Recognition of an archaeal UPF0235 protein by a designed nanobody

The target is the UPF0235 protein DRN28_04125, from Archaea.

Target sequence: MGRVEVVVKPSGKRSAVTGYDPWRGAFRVEVRAPPVKGRANSEVEEILAELLLVRRASVRVVGGATSRHKVVEVEGLSDEEISSRLKRACGEY

Starting nanobody, numbered sequentially along the chain: QVQLQESGGGLVQAGGSLRLSCAASGRTSGVSSMGWFRQAPGKEREFVAAIILFNGRTYDADSVKGRFAISRDNAKNTVYLQMNSLKPEDTAVYYCAAWTALTIDFDEDNADYWGQGTQVTVSS

Folding the sequences together gives this model.
Amino acid sequence: MGRVEVVVKPSGKRSAVTGYDPWRGAFRVEVRAPPVKGRANSEVEEILAELLLVRRASVRVVGGATSRHKVVEVEGLSDEEISSRLKRACGEY
Amino acid sequence: QVQLQESGGGLVQAGGSLRLSCAASGRTSGVSSMGWFRQAPGKEREFVAAIILFNGRTYDADSVKGRFAISRDNAKNTVYLQMNSLKPEDTAVYYCAAWTALTIDFDEDNADYWGQGTQVTVSS
Repeated sequence: MGRVEVVVKPSGKRSAVTGYDPWRGAFRVEVRAPPVKGRANSEVEEILAELLLVRRASVRVVGGATSRHKVVEVEGLSDEEISSRLKRACGEY
Repeated sequence: QVQLQESGGGLVQAGGSLRLSCAASGRTSGVSSMGWFRQAPGKEREFVAAIILFNGRTYDADSVKGRFAISRDNAKNTVYLQMNSLKPEDTAVYYCAAWTALTIDFDEDNADYWGQGTQVTVSS
């Protein structure tokens, strides 16, 4: 299982990864969901599953559930595989 | 800036097929996704299809699912819309759009670049 860190902007206008923050070591993620009842976490999980081409069930917020800064686990990918795919997609590669 | 140029529109009989192309030029390295919208006379512009360029994942509107297919050729900075089993209600101007954010929800208000449009007319 690999892990990736994200910083989430809830109640936004899109469901997207918007960039990478090298100081935090985290990807910026904007979600439409409000930060209530785990809805933001569920949308983060969906965004990453679709961008990484893995099953929705393979992606889970495991840290920072009530925080903007979250840790997400991805079944079947390493830390480096997750990071490199997302950085390449953000034009960071 | 990014420029989008559509081509491939025209007149076709119902049940026929067309393939639209959208070529991107300029500073294309920041473009994460491309897609198609359409606007029929007197109607609002509606989403048709989109593709995430880096991974090839596609999205289709329910009204075209099973009939239209979006694809990409990243080497040419071009996306295609294969339109099969065309119906008169598919008659519209088709617009290419591009997003710079890695979005999965392809809202037209968040599209950063637009083409000029290409007319598709499907006759009975």

Every structure and every effect on binding described here comes from computation, and none has been measured.

The first round makes the substitution T103I in the nanobody's CDR3, and the variant underperforms the starting design in silico. T103 forms a hydrogen bond to the backbone of target S15, whereas isoleucine rests against target A16. Both side chains are branched, but only threonine has a hydroxyl, and the new nonpolar contact apparently does not repay the lost bond. The starting design remains the incumbent, the best design so far and the basis for the next round.

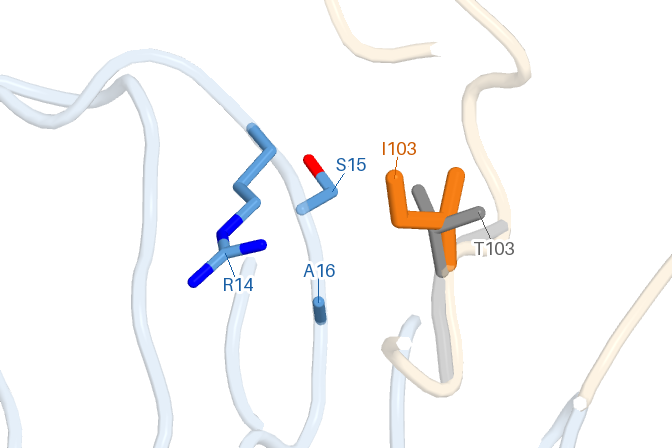
T103I beside target R14, S15 and A16, with the old side chain in gray, the new one in orange and the target's residues in blue. These views use one predicted model apiece and draw its polar contacts as dashes; a bond that most other predictions lack is treated as absent in the text.

Round two tests N55M/N110D, which is predicted to bind far worse. In the incumbent, N55 of CDR2 hydrogen-bonds to the backbone of target E50 and L51 and lies against target L53, while N110 of CDR3 bonds to the backbone of target K13. Neither replacement side chain can donate a hydrogen bond as asparagine does. The variant cannot be placed reliably on the target, however, and the two substitutions cannot be judged separately.

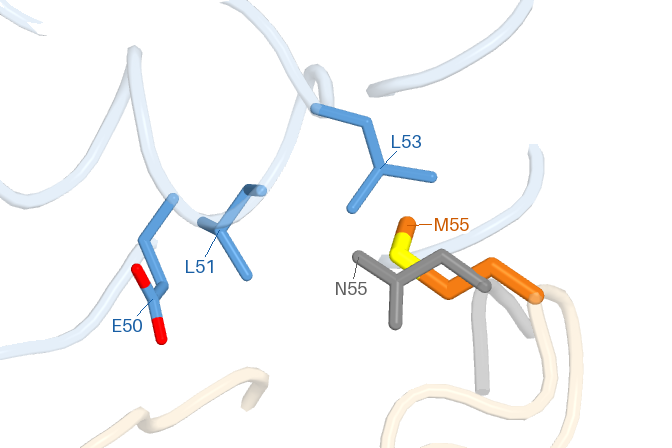
N55M with target E50, L51 and L53.

In round three, N55T alone underperforms in silico by a wide margin. Again no dependable complex emerges. Threonine is polar, but it is shorter than asparagine and branches close to the main chain, so it probably cannot reproduce the amide's bonds to the target backbone at the end of a helix.

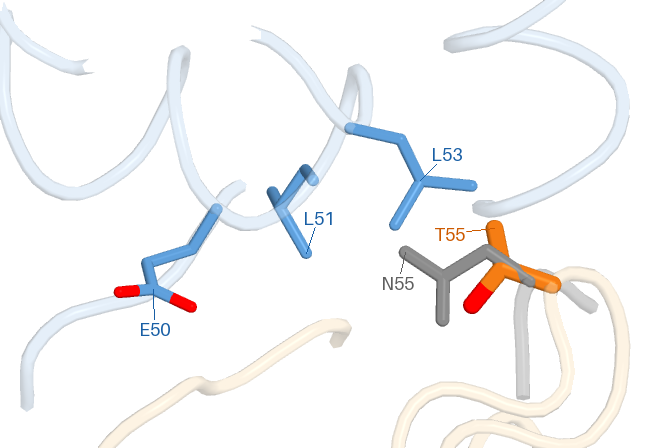
N55T with target E50, L51 and L53.

Round four brings F54L, also in CDR2, and predicted binding is much worse. The incumbent's F54 lies against target L51 and A89, nonpolar residues from two helices. The leucine variant has no well-defined binding position, which suggests that hydrophobicity alone is not enough and that the ring's size or flatness matters.

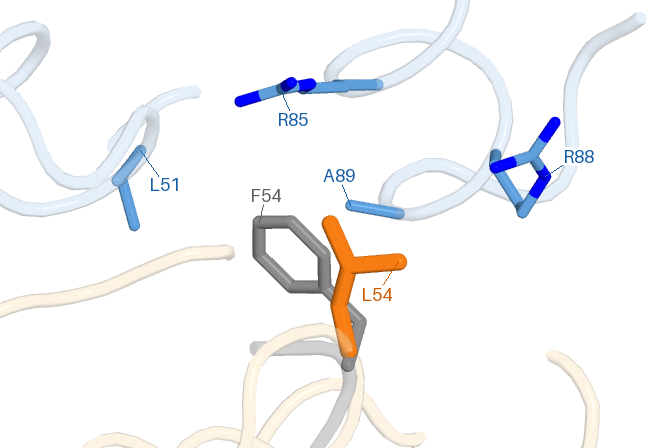
F54L among target L51, R85, R88 and A89.

With L102Y, in round five, the design greatly underperforms in silico. Binder L102 makes a main-chain hydrogen bond with the backbone of target V17, a strand residue, and its side chain touches target V17, L51 and A89. A large, rigid tyrosine may not fit there, although the modelled complex is too uncertain to show it.

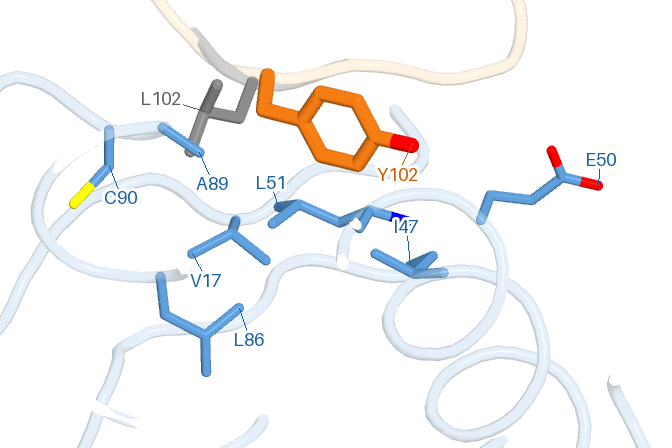
L102Y with target V17, I47, E50, L51, L86, A89 and C90.

Round six introduces S32F/N55M, and the pair is predicted to bind far worse. Binder S32, in CDR1, only grazes target A89 in the incumbent, and the variant yields no trustworthy contacts for comparison. The added ring may contribute to the loss, but all three variants lacking N55 have now fared badly, which points to the value of its amide.

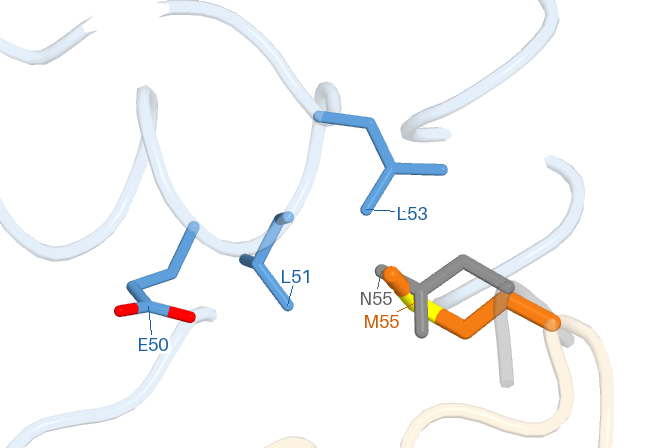
N55M shown against target E50, L51 and L53.

Y59N, the substitution of round seven, is predicted to bind about as well as the incumbent. Binder Y59 leans on target E50 and hydrogen-bonds to it. Asparagine keeps no lasting contact with the target, while binder I52 settles against target L51. The tyrosine's contacts seem either to be worth little or to be offset by the new one. The incumbent keeps Y59.

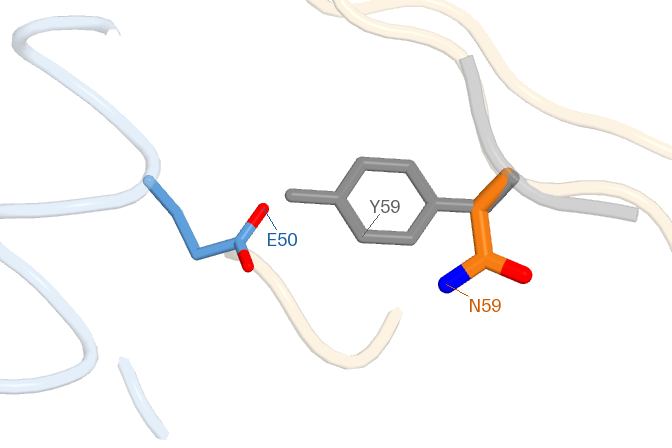
Y59N beside target E50.

In round eight, Y59H/D105L underperforms in silico. Binder H59 only brushes target E50. The incumbent's D105 touches target R14 and S15, bonds to the S15 backbone and forms a salt bridge with target R32. Leucine lies against S15 and R32 but makes neither polar interaction. Since position 59 tolerates asparagine, the lost carboxylate is the likelier cause, though this round does not isolate it.

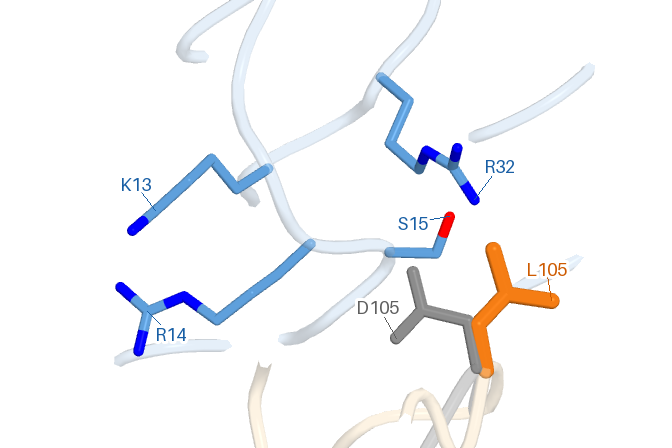
D105L with target K13, R14, S15 and R32.

Round nine tries L102R, which is predicted to bind worse. Arginine keeps the main-chain bond to target V17 and the contacts with target V17, L51 and A89. It also reaches target C90 and hydrogen-bonds to the backbone of A89 and C90. These added contacts do not explain the decline. One possibility is that confining a long, charged side chain in a tight, largely nonpolar space costs more than the bonds return.

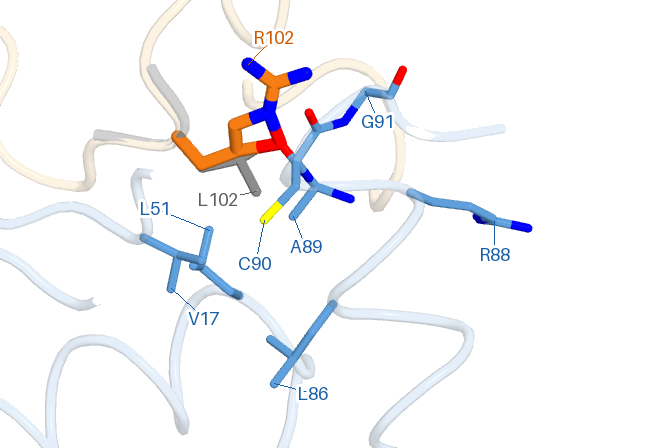
L102R among target V17, L51, L86, R88, A89, C90 and G91.

D105W follows in round ten and underperforms severely in silico. Tryptophan makes only glancing contact with target S15 and R32, so the aspartate's salt bridge and hydrogen bond are gone. Binder Y59 also stops resting on target E50. As with leucine, a large uncharged side chain appears poorly suited to this basic patch of target loops.

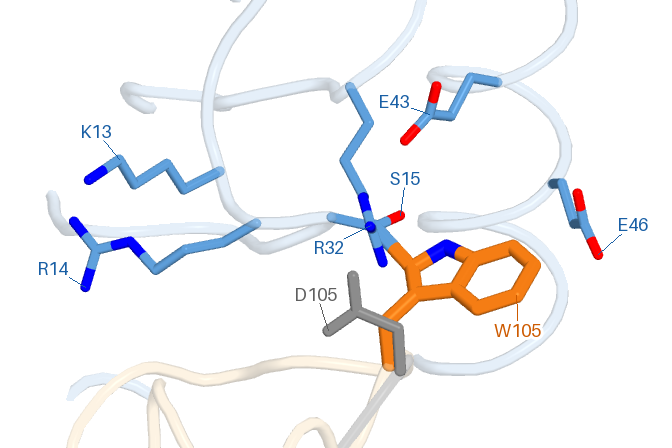
D105W with target K13, R14, S15, R32, E43 and E46.

Round eleven makes F54W, and the variant is predicted to bind much worse. Tryptophan still touches target A89 but exchanges target L51 for R85. Aromatic character is evidently not sufficient, and the larger ring system may be unable to sit where phenylalanine spans the two helices.

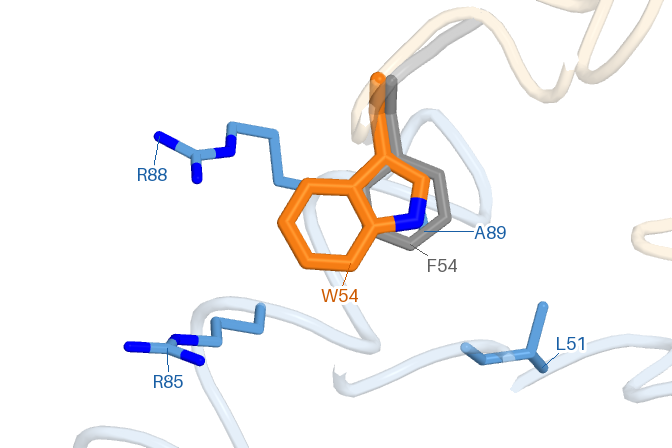
F54W among target L51, R85, R88 and A89.

In round twelve, F54V heavily underperforms the incumbent in silico. Valine contacts target R88 and A89 but not L51. The effect spreads along CDR2, where N55 loses its bond to the backbone of target E50 and Y59 no longer lies against that residue. This suggests that F54 helps to seat its whole loop.

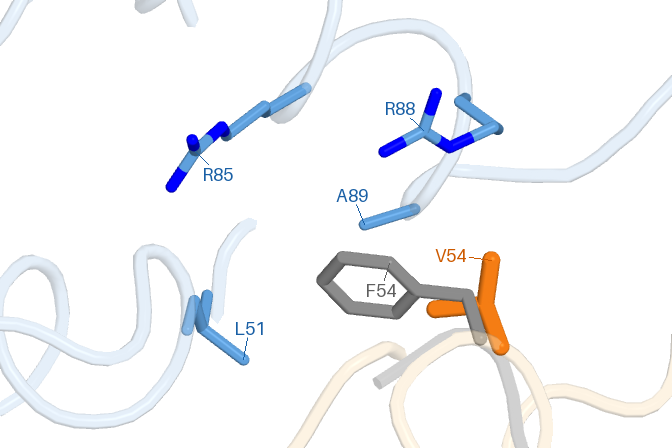
F54V among target L51, R85, R88 and A89.

Round thirteen tests T103Y in CDR3, for which predicted binding is far worse. No reliable arrangement of the two proteins is found. Tyrosine has a hydroxyl, but probably holds it too far out to replace threonine's bond to the backbone of target S15. Together with the isoleucine result, this argues for a small polar residue.

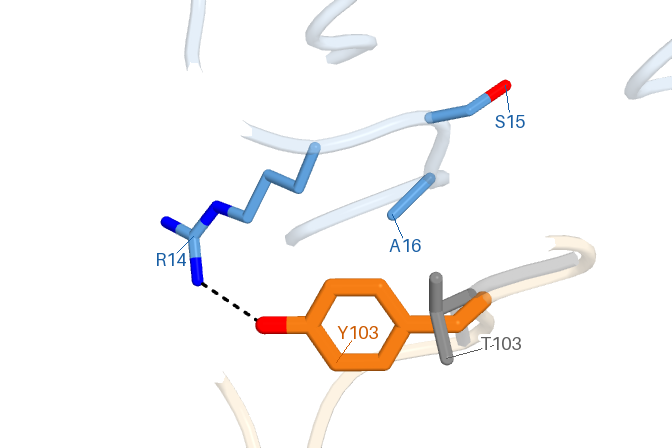
T103Y beside target R14, S15 and A16.

F54I, in round fourteen, underperforms in silico by a large margin. Of phenylalanine's two target partners, isoleucine keeps only A89, and binder N55 again loses its bond to the backbone of target E50. Every replacement of F54 that gives an interpretable complex has lost target L51, consistent with a need for the shape of the phenyl ring.

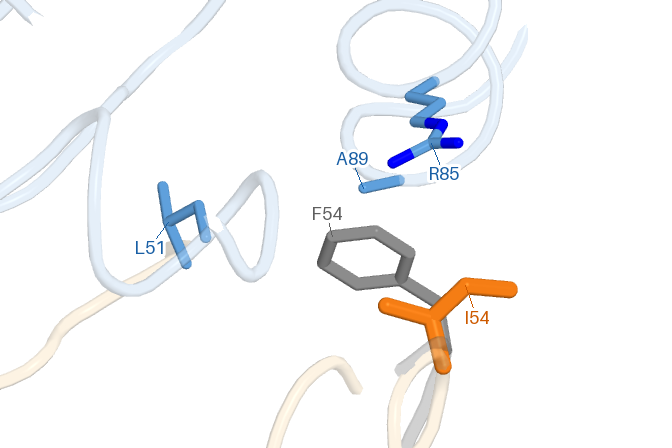
F54I with target L51, R85 and A89.

Round fifteen introduces A101P/L102G, and the variant outperforms the starting design in silico. Binder A101 only skims target R14, A16 and V17, whereas proline sits against target R14 and T18. Glycine gives up leucine's side-chain contacts but keeps the main-chain bond to target V17. Elsewhere, binder S32 gains a bond to the backbone of target A89, binder F54 trades target L51 for R85 and R88, and binder Y59 ceases to lean on target E50. Removing the leucine may let the nanobody settle closer, in a position where F54 can spare its contact with L51, but the credit cannot be divided between the two substitutions. Both pass into the new incumbent.

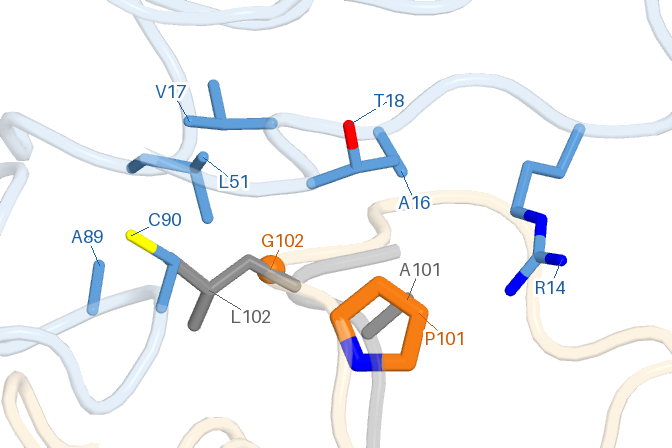
A101P/L102G with target R14, A16, V17, T18, L51, A89 and C90.

Round sixteen makes I52H in CDR2, which is predicted to bind better than that incumbent. Isoleucine lightly touches target E50 and L51, and histidine lightly touches L51 alone, so their own contacts do not account for the gain. The effect may be indirect: binder F54 leaves target R85 and regains target L51, although binder N55 loses its bond to the backbone of target E50 in this model. H52 is carried forward.

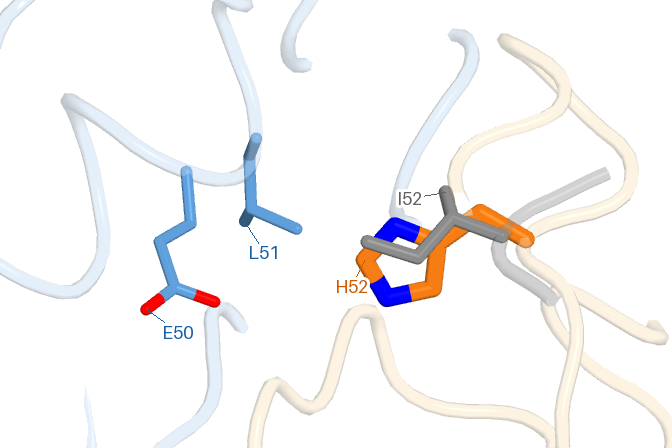
I52H beside target E50 and L51.

In round seventeen, P101V outperforms the incumbent in silico. Valine lies against target R14 and T18 just as proline does, but the neighboring binder G102 now makes a second main-chain hydrogen bond, to the backbone of target A89. Release from proline's ring plausibly lets the loop adjust, and valine suits the extended conformation typical of pairing with a strand. V101 joins the incumbent.

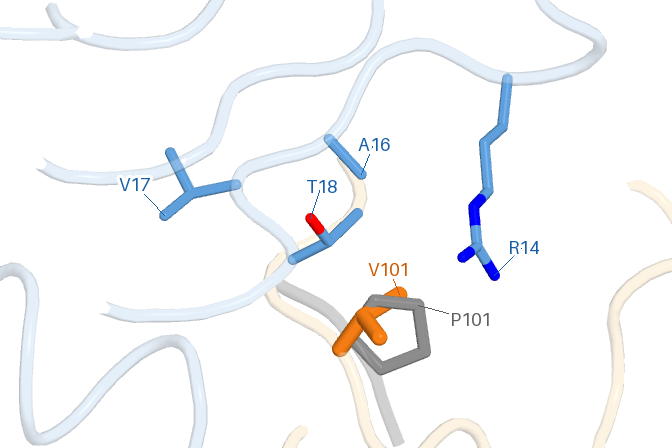
P101V with target R14, A16, V17 and T18.

Round eighteen restores the original leucine through G102L, and the result is predicted to bind far worse. Leucine touches target V17, L51, A89 and C90, and binder V101 gains contact with target A16. The main-chain bond to target V17 survives, but binder residues 102 and S32 both lose their bonds to the backbone of target A89, and binder F54 leaves target R88. This reversal isolates the value of glycine in the incumbent. A bulky side chain here seems to act as a wedge that holds the backbones apart, a reading that also fits tyrosine and arginine. G102 stays.

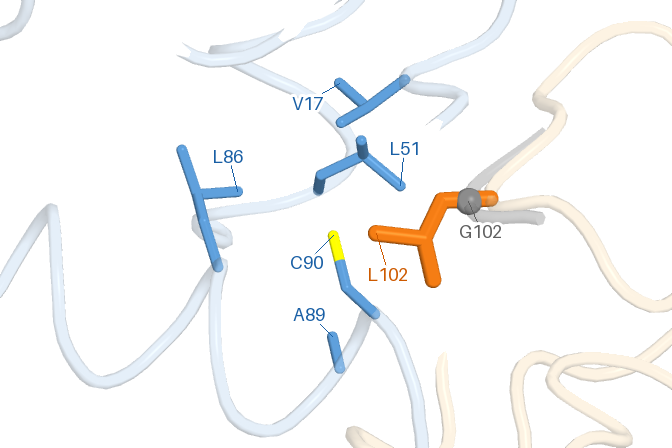
G102L among target V17, L51, L86, A89 and C90.

T100Y, in round nineteen, underperforms in silico. Both side chains at this CDR3 position scarcely reach target C90. The losses appear further along the loop, where binder D105 gives up a hydrogen bond to target S15 and binder N110 its bond to the backbone of target K13. The larger residue may disturb the loop while adding no useful contact, and T100 is retained.

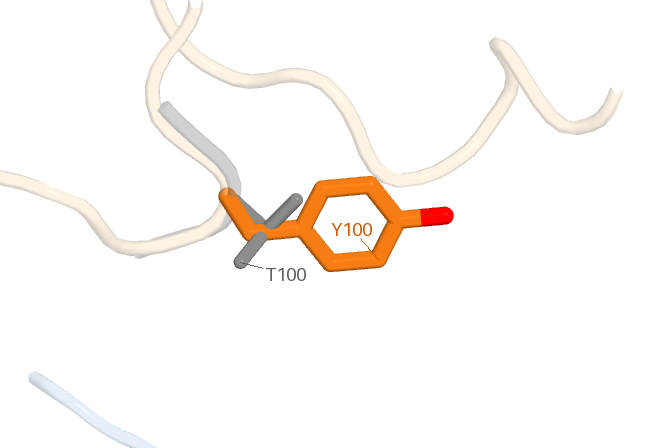
T100Y, with no target residue near enough to be drawn.

The best design overall carries I52H/A101V/L102G relative to the starting nanobody and is predicted to bind far better, in a confidently modelled complex.

Final sequence: QVQLQESGGGLVQAGGSLRLSCAASGRTSGVSSMGWFRQAPGKEREFVAAIHLFNGRTYDADSVKGRFAISRDNAKNTVYLQMNSLKPEDTAVYYCAAWTVGTIDFDEDNADYWGQGTQVTVSS

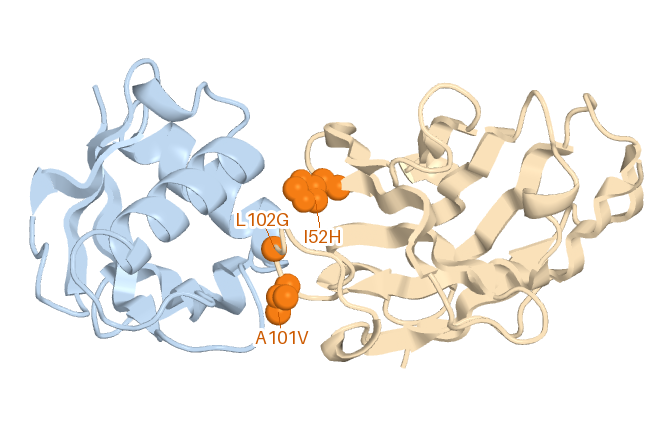
The whole final complex, with the target in pale blue, the nanobody in pale orange and the side chains that differ from the start as orange spheres.

Against this target, the predictions favor a binder that brings its CDR3 main chain up to the target's backbone. Glycine at binder position 102 bonds to both target V17 and A89, and valine at 101 covers target R14 and T18 without proline's constraint. The binder's small, polar T103 bonds to the backbone of target S15. So does binder I104, which also lies against target E46, I47, E50 and L51, although no substitution tests it. The target's basic loops appear to call for acidic and polar partners: binder D105 and the untested D107 pair with target R32, and binder N110 bonds to the backbone of target K13.

In CDR2, the predictions favor phenylalanine at 54, against target L51, R88 and A89, and asparagine at 55, which bonds to the backbone of both target E50 and L51 in the final model. Histidine is preferred to isoleucine at 52, and position 59 looks more tolerant. Binder R57, also untested, adds a salt bridge with target E50, and S32 of CDR1 bonds to the backbone of target A89. The changes they disfavor are bulk at binder positions 100, 102 and 103, a large uncharged residue in place of D105, and replacement of F54 or N55, even by a chemically similar residue.